# An antibody against a histidine loop of a HicA toxin

A histidine on a loop marked this site, lodged between the antibody's heavy and light chains. It belonged to the target, a HicA family toxin of a type II toxin-antitoxin system from Bacteroidota. The structures and binding effects described here, however believable, were computed and not measured.

Target sequence: MVRHISNIPLTTFRKFLESKGLKIIRTRGGHEIWSRKDLHRPVVMQSHISPVPEFIVNQILKTIGSNREELGRFMNS

Starting antibody Fv, numbered sequentially along each chain: VH: EVQLQQSGAELVKPGASVKLSCTASGFTEELVFTHWVKQRPEKGLEWIGRIEYVRGWTKYDPKFQDKATITADTSSNTAYLQLSSLTSEDTAVYYCAGVDFLAKDYWGQGTTLTVSS VL: DIQMTQSPASLSASVGETVTITCRASGNIYGSLAWYQQKQGKSPQLLVYNADTLDDGVPSRFSGSGSGTQYSLKINSLQPEDFGSYYCQHSYGTPVTFGGGTKLEIK

Co-folded model of the target and the binder:
């Protein structure tokens, strides 16, 4: 029953990642690389593209073990 | 084509320790993680653990936590797997798998470890 | 810890057939599932990550699907080079675990 929120600004999505315990570990070639202690794969985003492409949002949510419901709650808070 | 290069086969006695290496060579981009995976003959794959290069953070499967130590030397793009107190159960092929900053995977060719009395 | 149950353990099929391999997780892994192919004598190679996304260079006859605890790898129009072993792997937290594997033999 969670609304799909789209067109997520890059600054907002960064704050969401921080709220999930991620930190930037590297910036290279226009990309930001984020990690967390339990991650198996890095989170990779372009550092200048906003809003974040929906495909990228979906892939990152899977990588960090989150979902659209959690993201929606964050954005409404 | 870029691949991870693993150290050669090892034949060791029970009770010894061994240190296996995994080096990125060629045009391998900066690695973020290196994972270690064990495979015994006719058996499946077992994840041992991994290291994150930037922070040096390691994570292990609990059943390997007292068996394995993963380290890395970022200046040489090399990760290491040390196995201690070897037994016949440690006889296996050991793979490294690296993940670069674009989240692309690279696998080493495997190192065969034989523990024989 | 989340355990992966992969089936079938072995499978024989003819060139041109379509086959499906399944993995069941003991808890929700939220799509954090990969499929690997391992040909005899070779290292594993990534086919699919995040349940449904093909790795670069993987033929489109491979597809992944699933959510929650149930996941599948489908190989359409099986080719001679597809024989080998297939493994699923979850990466939702640690430890990462693999399925038991499926040995695919070509008739």
């Amino acid at each position: 029953m969670v609304r799909h929120i789209s067109n997520i600004p890059l600054t907002t999505f960064r704050k969401f990642l921080e709220s999930k315990g991620l930190k930037i570990i590297r910036t290279r070639g226009g990309h930001e690389i984020w990690s967390r202690k339990d991650l198996h794969r890095p989170v990779v985003m372009q550092s200048h593209i906003s809003p974040v492409p929906e495909f990228i949002v979906n892939q990152i949510l899977k990588t960090i073990g989150s979902n659209r419901e959690e993201l929606g709650r964050f954005m409404n808070s | 084509e870029v691949q991870l290069q693993q150290s050669g086969a090892e034949l060791v006695k029970p009770g010894a320790s061994v240190k296996l290496s995994c080096t990125a060579s060629g045009f391998t981009e900066e690695l973020v993680f290196t994972h270690w995976v064990k495979q015994r003959p006719e058996k499946g794959l077992e994840w041992i653990g991994r290291i994150e290069y930037v922070r040096g953070w390691t994570k292990y499967d609990p059943k390997f936590q007292d068996k394995a130590t993963i380290t890395a030397d970022t200046s040489s793009n090399t990760a290491y797997l040390q196995l201690s107190s070897l037994t016949s159960e440690d006889t296996a092929v050991y793979y490294c798998a690296g993940v670069d900053f674009l989240a692309k995977d690279y696998w080493g060719q495997g190192t065969t470890l034989t523990v024989s009395s | 810890d989340i355990q992966m149950t992969q089936s079938p353990a072995s499978l024989s099929a003819s060139v041109g057939e379509t086959v499906t391999i399944t993995c069941r997780a003991s808890g929700n892994i939220y799509g954090s599932l990969a499929w690997y192919q391992q040909k005899q004598g070779k290292s594993p190679q990534l086919l699919v990550y995040n349940a449904d996304t093909l790795d670069d260079g993987v033929p489109s006859r491979f597809s992944g699907s699933g959510s929650g605890t149930q996941y599948s790898l489908k190989i359409n129009s099986l080719q001679p080079e597809d024989f080998g072993s297939y493994y699923c792997q979850h990466s939702y937290g640690t430890p990462v675990t693999f399925g038991g594997g499926t040995k695919l033999e070509i008739k």

That histidine, target H40, was followed by R41 and P42. The heavy chain also covered the target's strands, while the light chain met a helix carrying target Q59 and K62. Each round began from the best design so far.

## The central loop and its flanks

Round 1 made heavy-chain V32→L, at a CDR-H1 valine resting against target P42. The mutant was predicted to bind better and became the best design so far. Leucine kept that contact, and heavy-chain R50 gained a hydrogen bond to target H40. The longer hydrophobic side chain may have seated the loop more snugly.

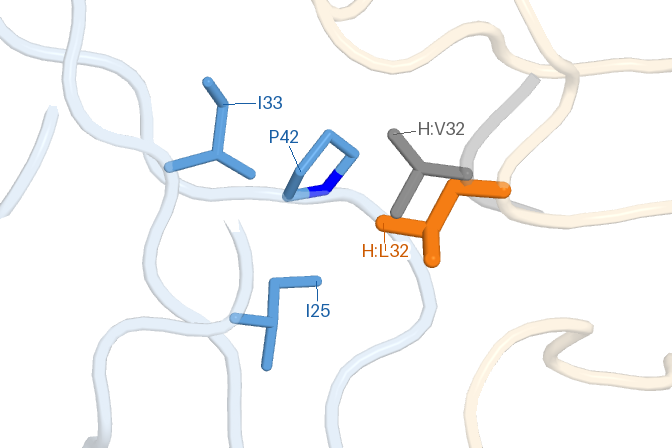
Heavy-chain V32→L, with the old side chain gray, the new one orange, and target I25, I33 and P42 blue. These views use one predicted model apiece and draw its polar contacts as dashes; the discussion ignores those that don't recur across predictions.

Round 2 introduced light-chain V96→N, where valine lay against target H40. Predicted binding was worse. Asparagine hydrogen-bonded to the histidine, but heavy-chain R50 and light-chain G93 lost their bonds to it, and heavy-chain W47 lost its packing. One new polar contact apparently cost a better arrangement.

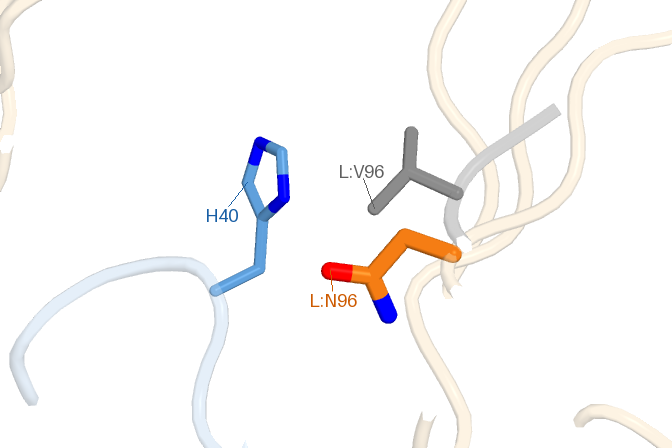
Light-chain V96→N beside target H40.

Round 3 paired heavy-chain F101→L with light-chain D52→F. The phenylalanine had touched target I33, and the aspartate had formed a salt bridge with target K62. The pair was predicted to bind worse. Leucine reached target R26, R28 and I33, whereas the new phenylalanine only grazed K62. Losing the salt bridge was a plausible cause, though it was not tested alone.

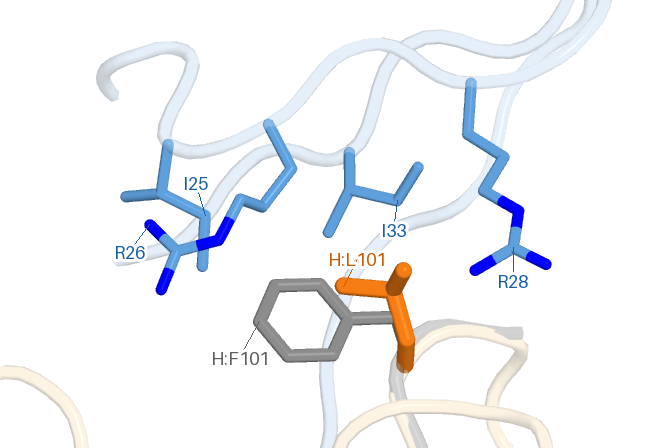
Heavy-chain F101→L with target I25, R26, R28 and I33.

In round 4, heavy-chain F33→H replaced a ring that lay along target L39 through P42. This design was predicted to bind far worse. Histidine bonded to the backbone of target H40 but packed against R41 alone, suggesting that broad nonpolar coverage was worth more than an added hydrogen bond.

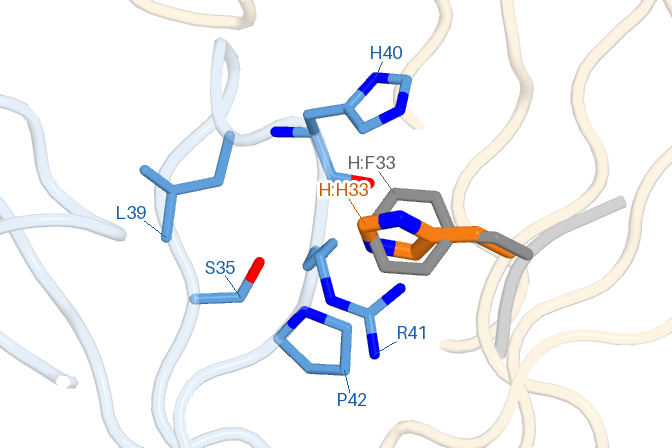
Heavy-chain F33→H with target S35 and L39 through P42.

## The edges of the site

Round 5 combined heavy-chain E52→G and light-chain G31→Y, at residues that only brushed target I25 and K62, respectively. Binding was predicted to be far worse. The complex could not be modelled reliably, so no contacts could explain the result.

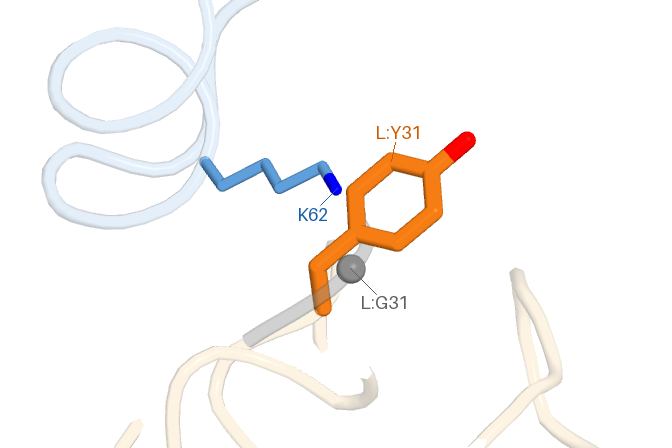
Light-chain G31→Y near target K62.

Heavy-chain E29→F, in round 6, changed a glutamate in marginal contact with target R28. The variant was predicted to bind worse. Phenylalanine found no stable partner, and the mutation may have removed a loose attraction to the arginine.

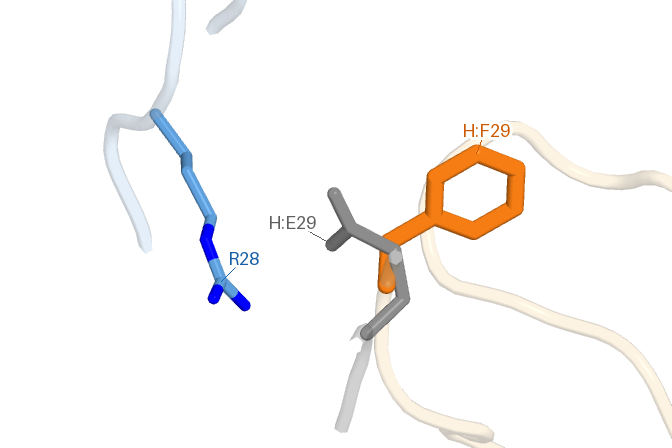
Heavy-chain E29→F near target R28.

Round 7 tried light-chain G31→I by itself, at the glycine skimming target K62. It was predicted to bind far worse, again without a dependable model of the complex. Both bulky replacements suggested that this spot had little room, or needed a backbone shape that glycine adopts easily.

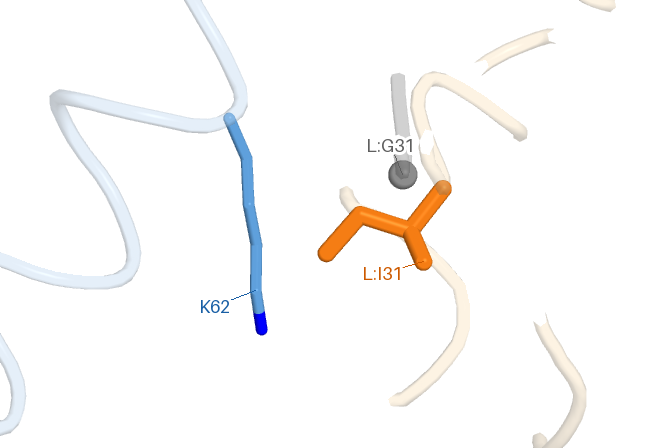
Light-chain G31→I near target K62.

## Around target H40, R41 and P42

Round 8 made heavy-chain V99→Q and D100→E in CDR-H3. The valine had pressed on target P42, which the aspartate scarcely reached. Together they were predicted to bind far worse. Glutamine lay against target R41 instead, glutamate held no lasting contact, and heavy-chain A103 also left P42. Uncovering the nonpolar proline probably contributed.

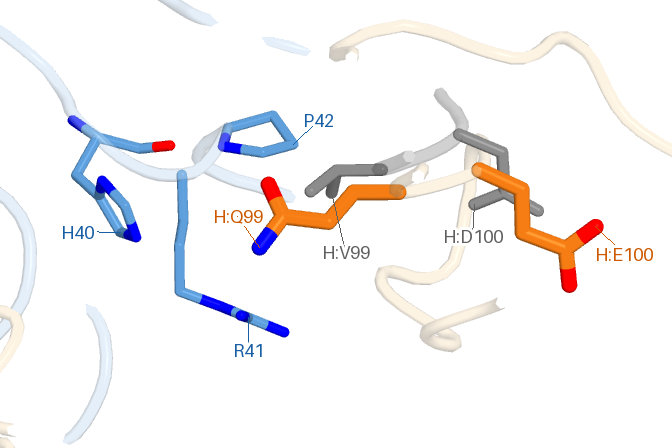
Heavy-chain V99→Q and D100→E with target H40, R41 and P42.

Round 9 joined heavy-chain F33→W, at the ring spanning target L39 through P42, with light-chain Y92→F, at a tyrosine touching target G65. Predicted binding was far worse, and the antibody's placement became uncertain. Tryptophan may have been too large, although the tyrosine's lost hydroxyl could also have mattered.

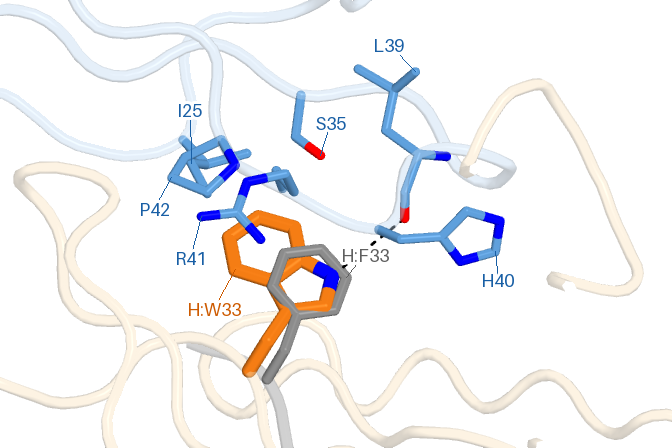
Heavy-chain F33→W with target I25, S35 and L39 through P42.

In round 10, heavy-chain V99→I altered the valine on target P42. The result was predicted to bind better and was carried forward along with heavy-chain L32. Isoleucine touched both target R41 and P42, although heavy-chain A103 slipped off the proline. Unlike glutamine, it seemed to extend the contact while keeping a hydrophobic surface on P42.

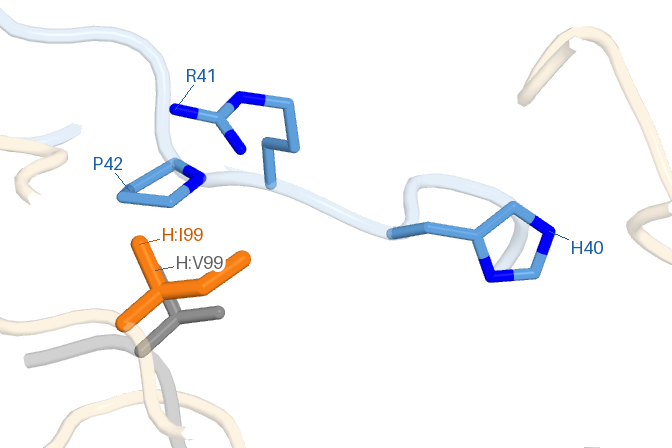
Heavy-chain V99→I with target H40, R41 and P42.

Round 11 tested light-chain G93→R, where the glycine backbone hydrogen-bonded to target H40. The mutant was predicted to bind far worse. Arginine made no persistent contact, and the histidine lost its bonds to both this position and heavy-chain R50. A large, charged side chain probably disturbed the pocket.

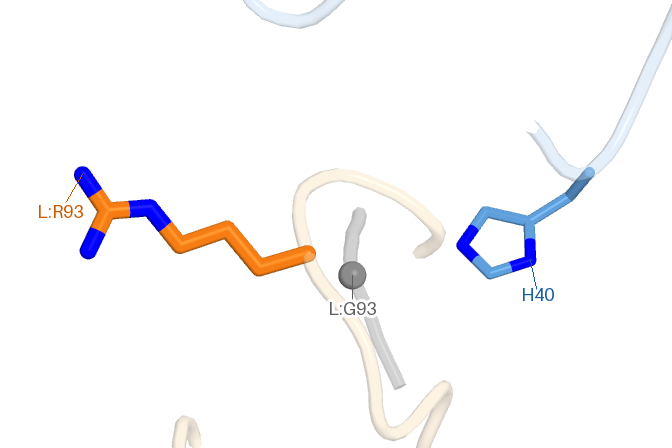
Light-chain G93→R beside target H40.

## The basic residues and their surroundings

Round 12 made heavy-chain E30→D and D105→E, at residues salt-bridged to target R26 and R41, respectively. Though both charges were preserved, the design was predicted to bind far worse. The new aspartate switched to target R28, the glutamate kept R41, and heavy-chain W47 and R50 lost contacts with target H40. Changing the acids' reach may have shifted the wider interface.

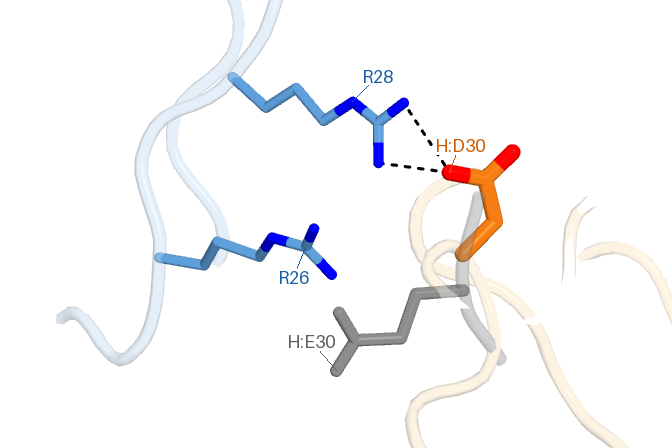
Heavy-chain E30→D with target R26 and R28.

Light-chain N50→R came in round 13. The asparagine had bonded to the backbone of target Q59 and held K62 through packing and its own backbone. Binding was predicted to be worse. Arginine kept those contacts and added a hydrogen bond to target T63, but brought its positive charge near target R41. Repulsion likely outweighed the gain.

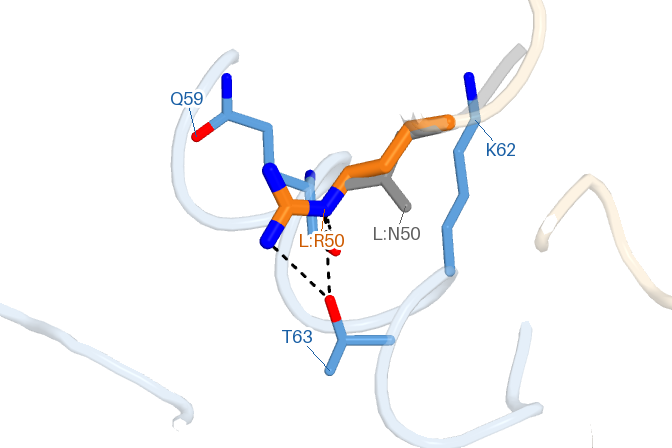
Light-chain N50→R with target Q59, K62 and T63.

Round 14 combined heavy-chain A103→Y, whose backbone had bonded to target R41, with light-chain V96→K, at the valine against target H40. The combination was predicted to bind far worse. Tyrosine reached target P42 and V44, and lysine bonded to the backbone of target D38, but heavy-chain W47 and R50 let go of H40. The larger residues may have crowded the loop.

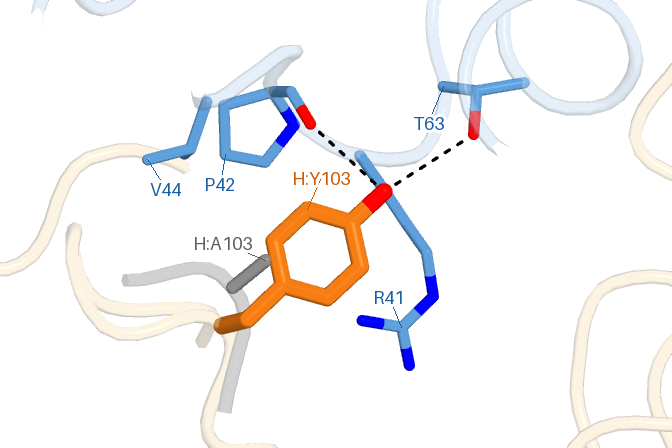
Heavy-chain A103→Y with target R41, P42, V44 and T63.

## Across the strands, loop and helix

Round 15 paired heavy-chain F101→Y, then lying on target R28, with light-chain S91→A, which adjoined target H40. Predicted binding was about the same, and neither mutation was kept. Tyrosine touched target R28 and I33, while alanine nearly lost the histidine. The changes were perhaps both neutral, or cancelled out.

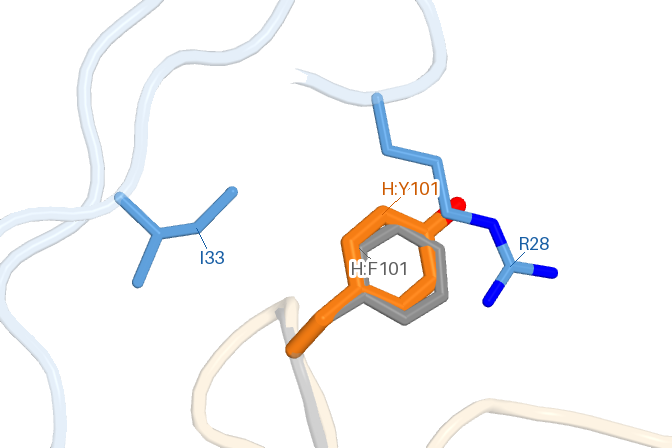
Heavy-chain F101→Y with target R28 and I33.

Round 16 made heavy-chain R50→W and light-chain N50→P. The arginine had bonded to target H40 and the backbones of K37 and L39; the asparagine had engaged target Q59 and K62. This pair was predicted to bind better, giving a new best design so far. Tryptophan retained only the bond to H40, proline lay against Q59 and K62, and light-chain Y36 and Y49 gained contacts with target R41. Less positive charge facing a basic target, or a stiffer CDR-L2, could have helped, but neither mutation was isolated.

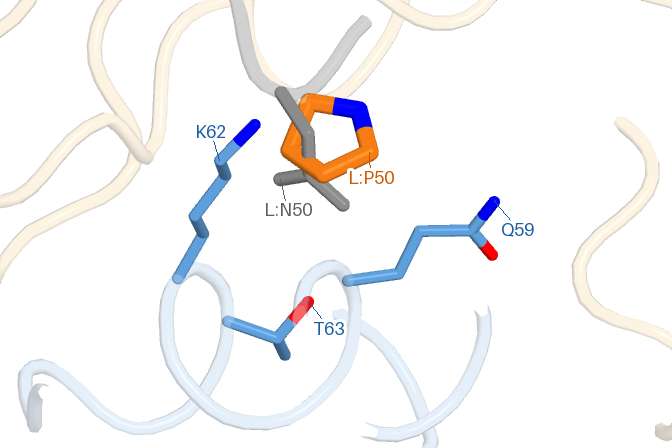
Light-chain N50→P with target Q59, K62 and T63.

Round 17 tried heavy-chain F101→Y alone, with the phenylalanine now against target R26 and I33. The variant was predicted to bind about as well and was not retained. Tyrosine kept I33 and traded R26 for R28, so its hydroxyl apparently offered no net benefit.

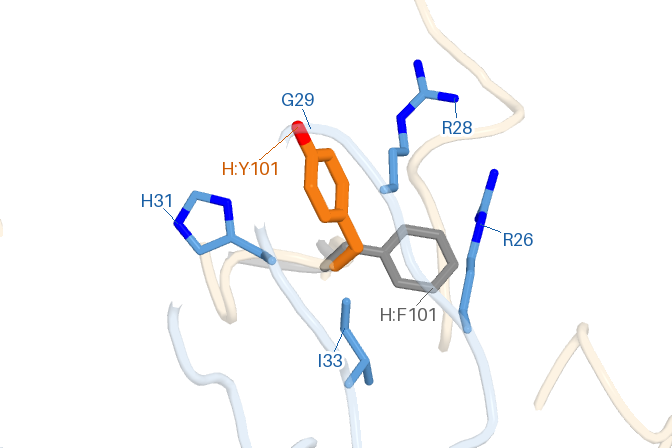
Heavy-chain F101→Y with target R26, R28, G29, H31 and I33.

## The whole interface

The best design overall came from round 16 and carried heavy-chain V32→L, R50→W and V99→I with light-chain N50→P. It was predicted to bind far better than the starting antibody, with a confidently modelled interface.

Its sequence: VH: EVQLQQSGAELVKPGASVKLSCTASGFTEELLFTHWVKQRPEKGLEWIGWIEYVRGWTKYDPKFQDKATITADTSSNTAYLQLSSLTSEDTAVYYCAGIDFLAKDYWGQGTTLTVSS VL: DIQMTQSPASLSASVGETVTITCRASGNIYGSLAWYQQKQGKSPQLLVYPADTLDDGVPSRFSGSGSGTQYSLKINSLQPEDFGSYYCQHSYGTPVTFGGGTKLEIK

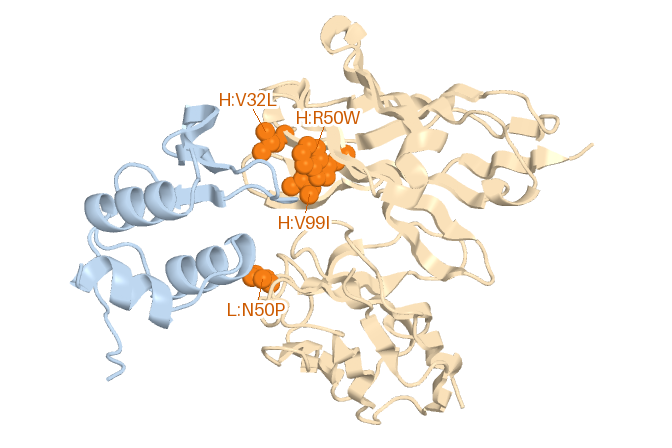
The final complex, with the target pale blue, the antibody pale orange and side chains that differ from the start as orange spheres.

The predictions favored a close-fitting pocket for target H40, lined by heavy-chain F33, H35 and W47 and light-chain V96, with a backbone hydrogen bond from light-chain G93. Beside target P42, they preferred modestly larger aliphatic side chains, heavy-chain L32 and I99. Heavy-chain W50 and light-chain P50 were favored as a pair, and either phenylalanine or tyrosine served at heavy-chain position 101. The best design also kept acids opposite basic residues: heavy-chain E29 and D105 faced target R28 and R41, and light-chain D52 faced target K62.

The predictions argued against bulk at light-chain G31 and G93, polar replacements for heavy-chain F33 or light-chain V96, and positive charge near target R41. Extra contacts brought no predicted gain when they came at the expense of the pocket around target H40.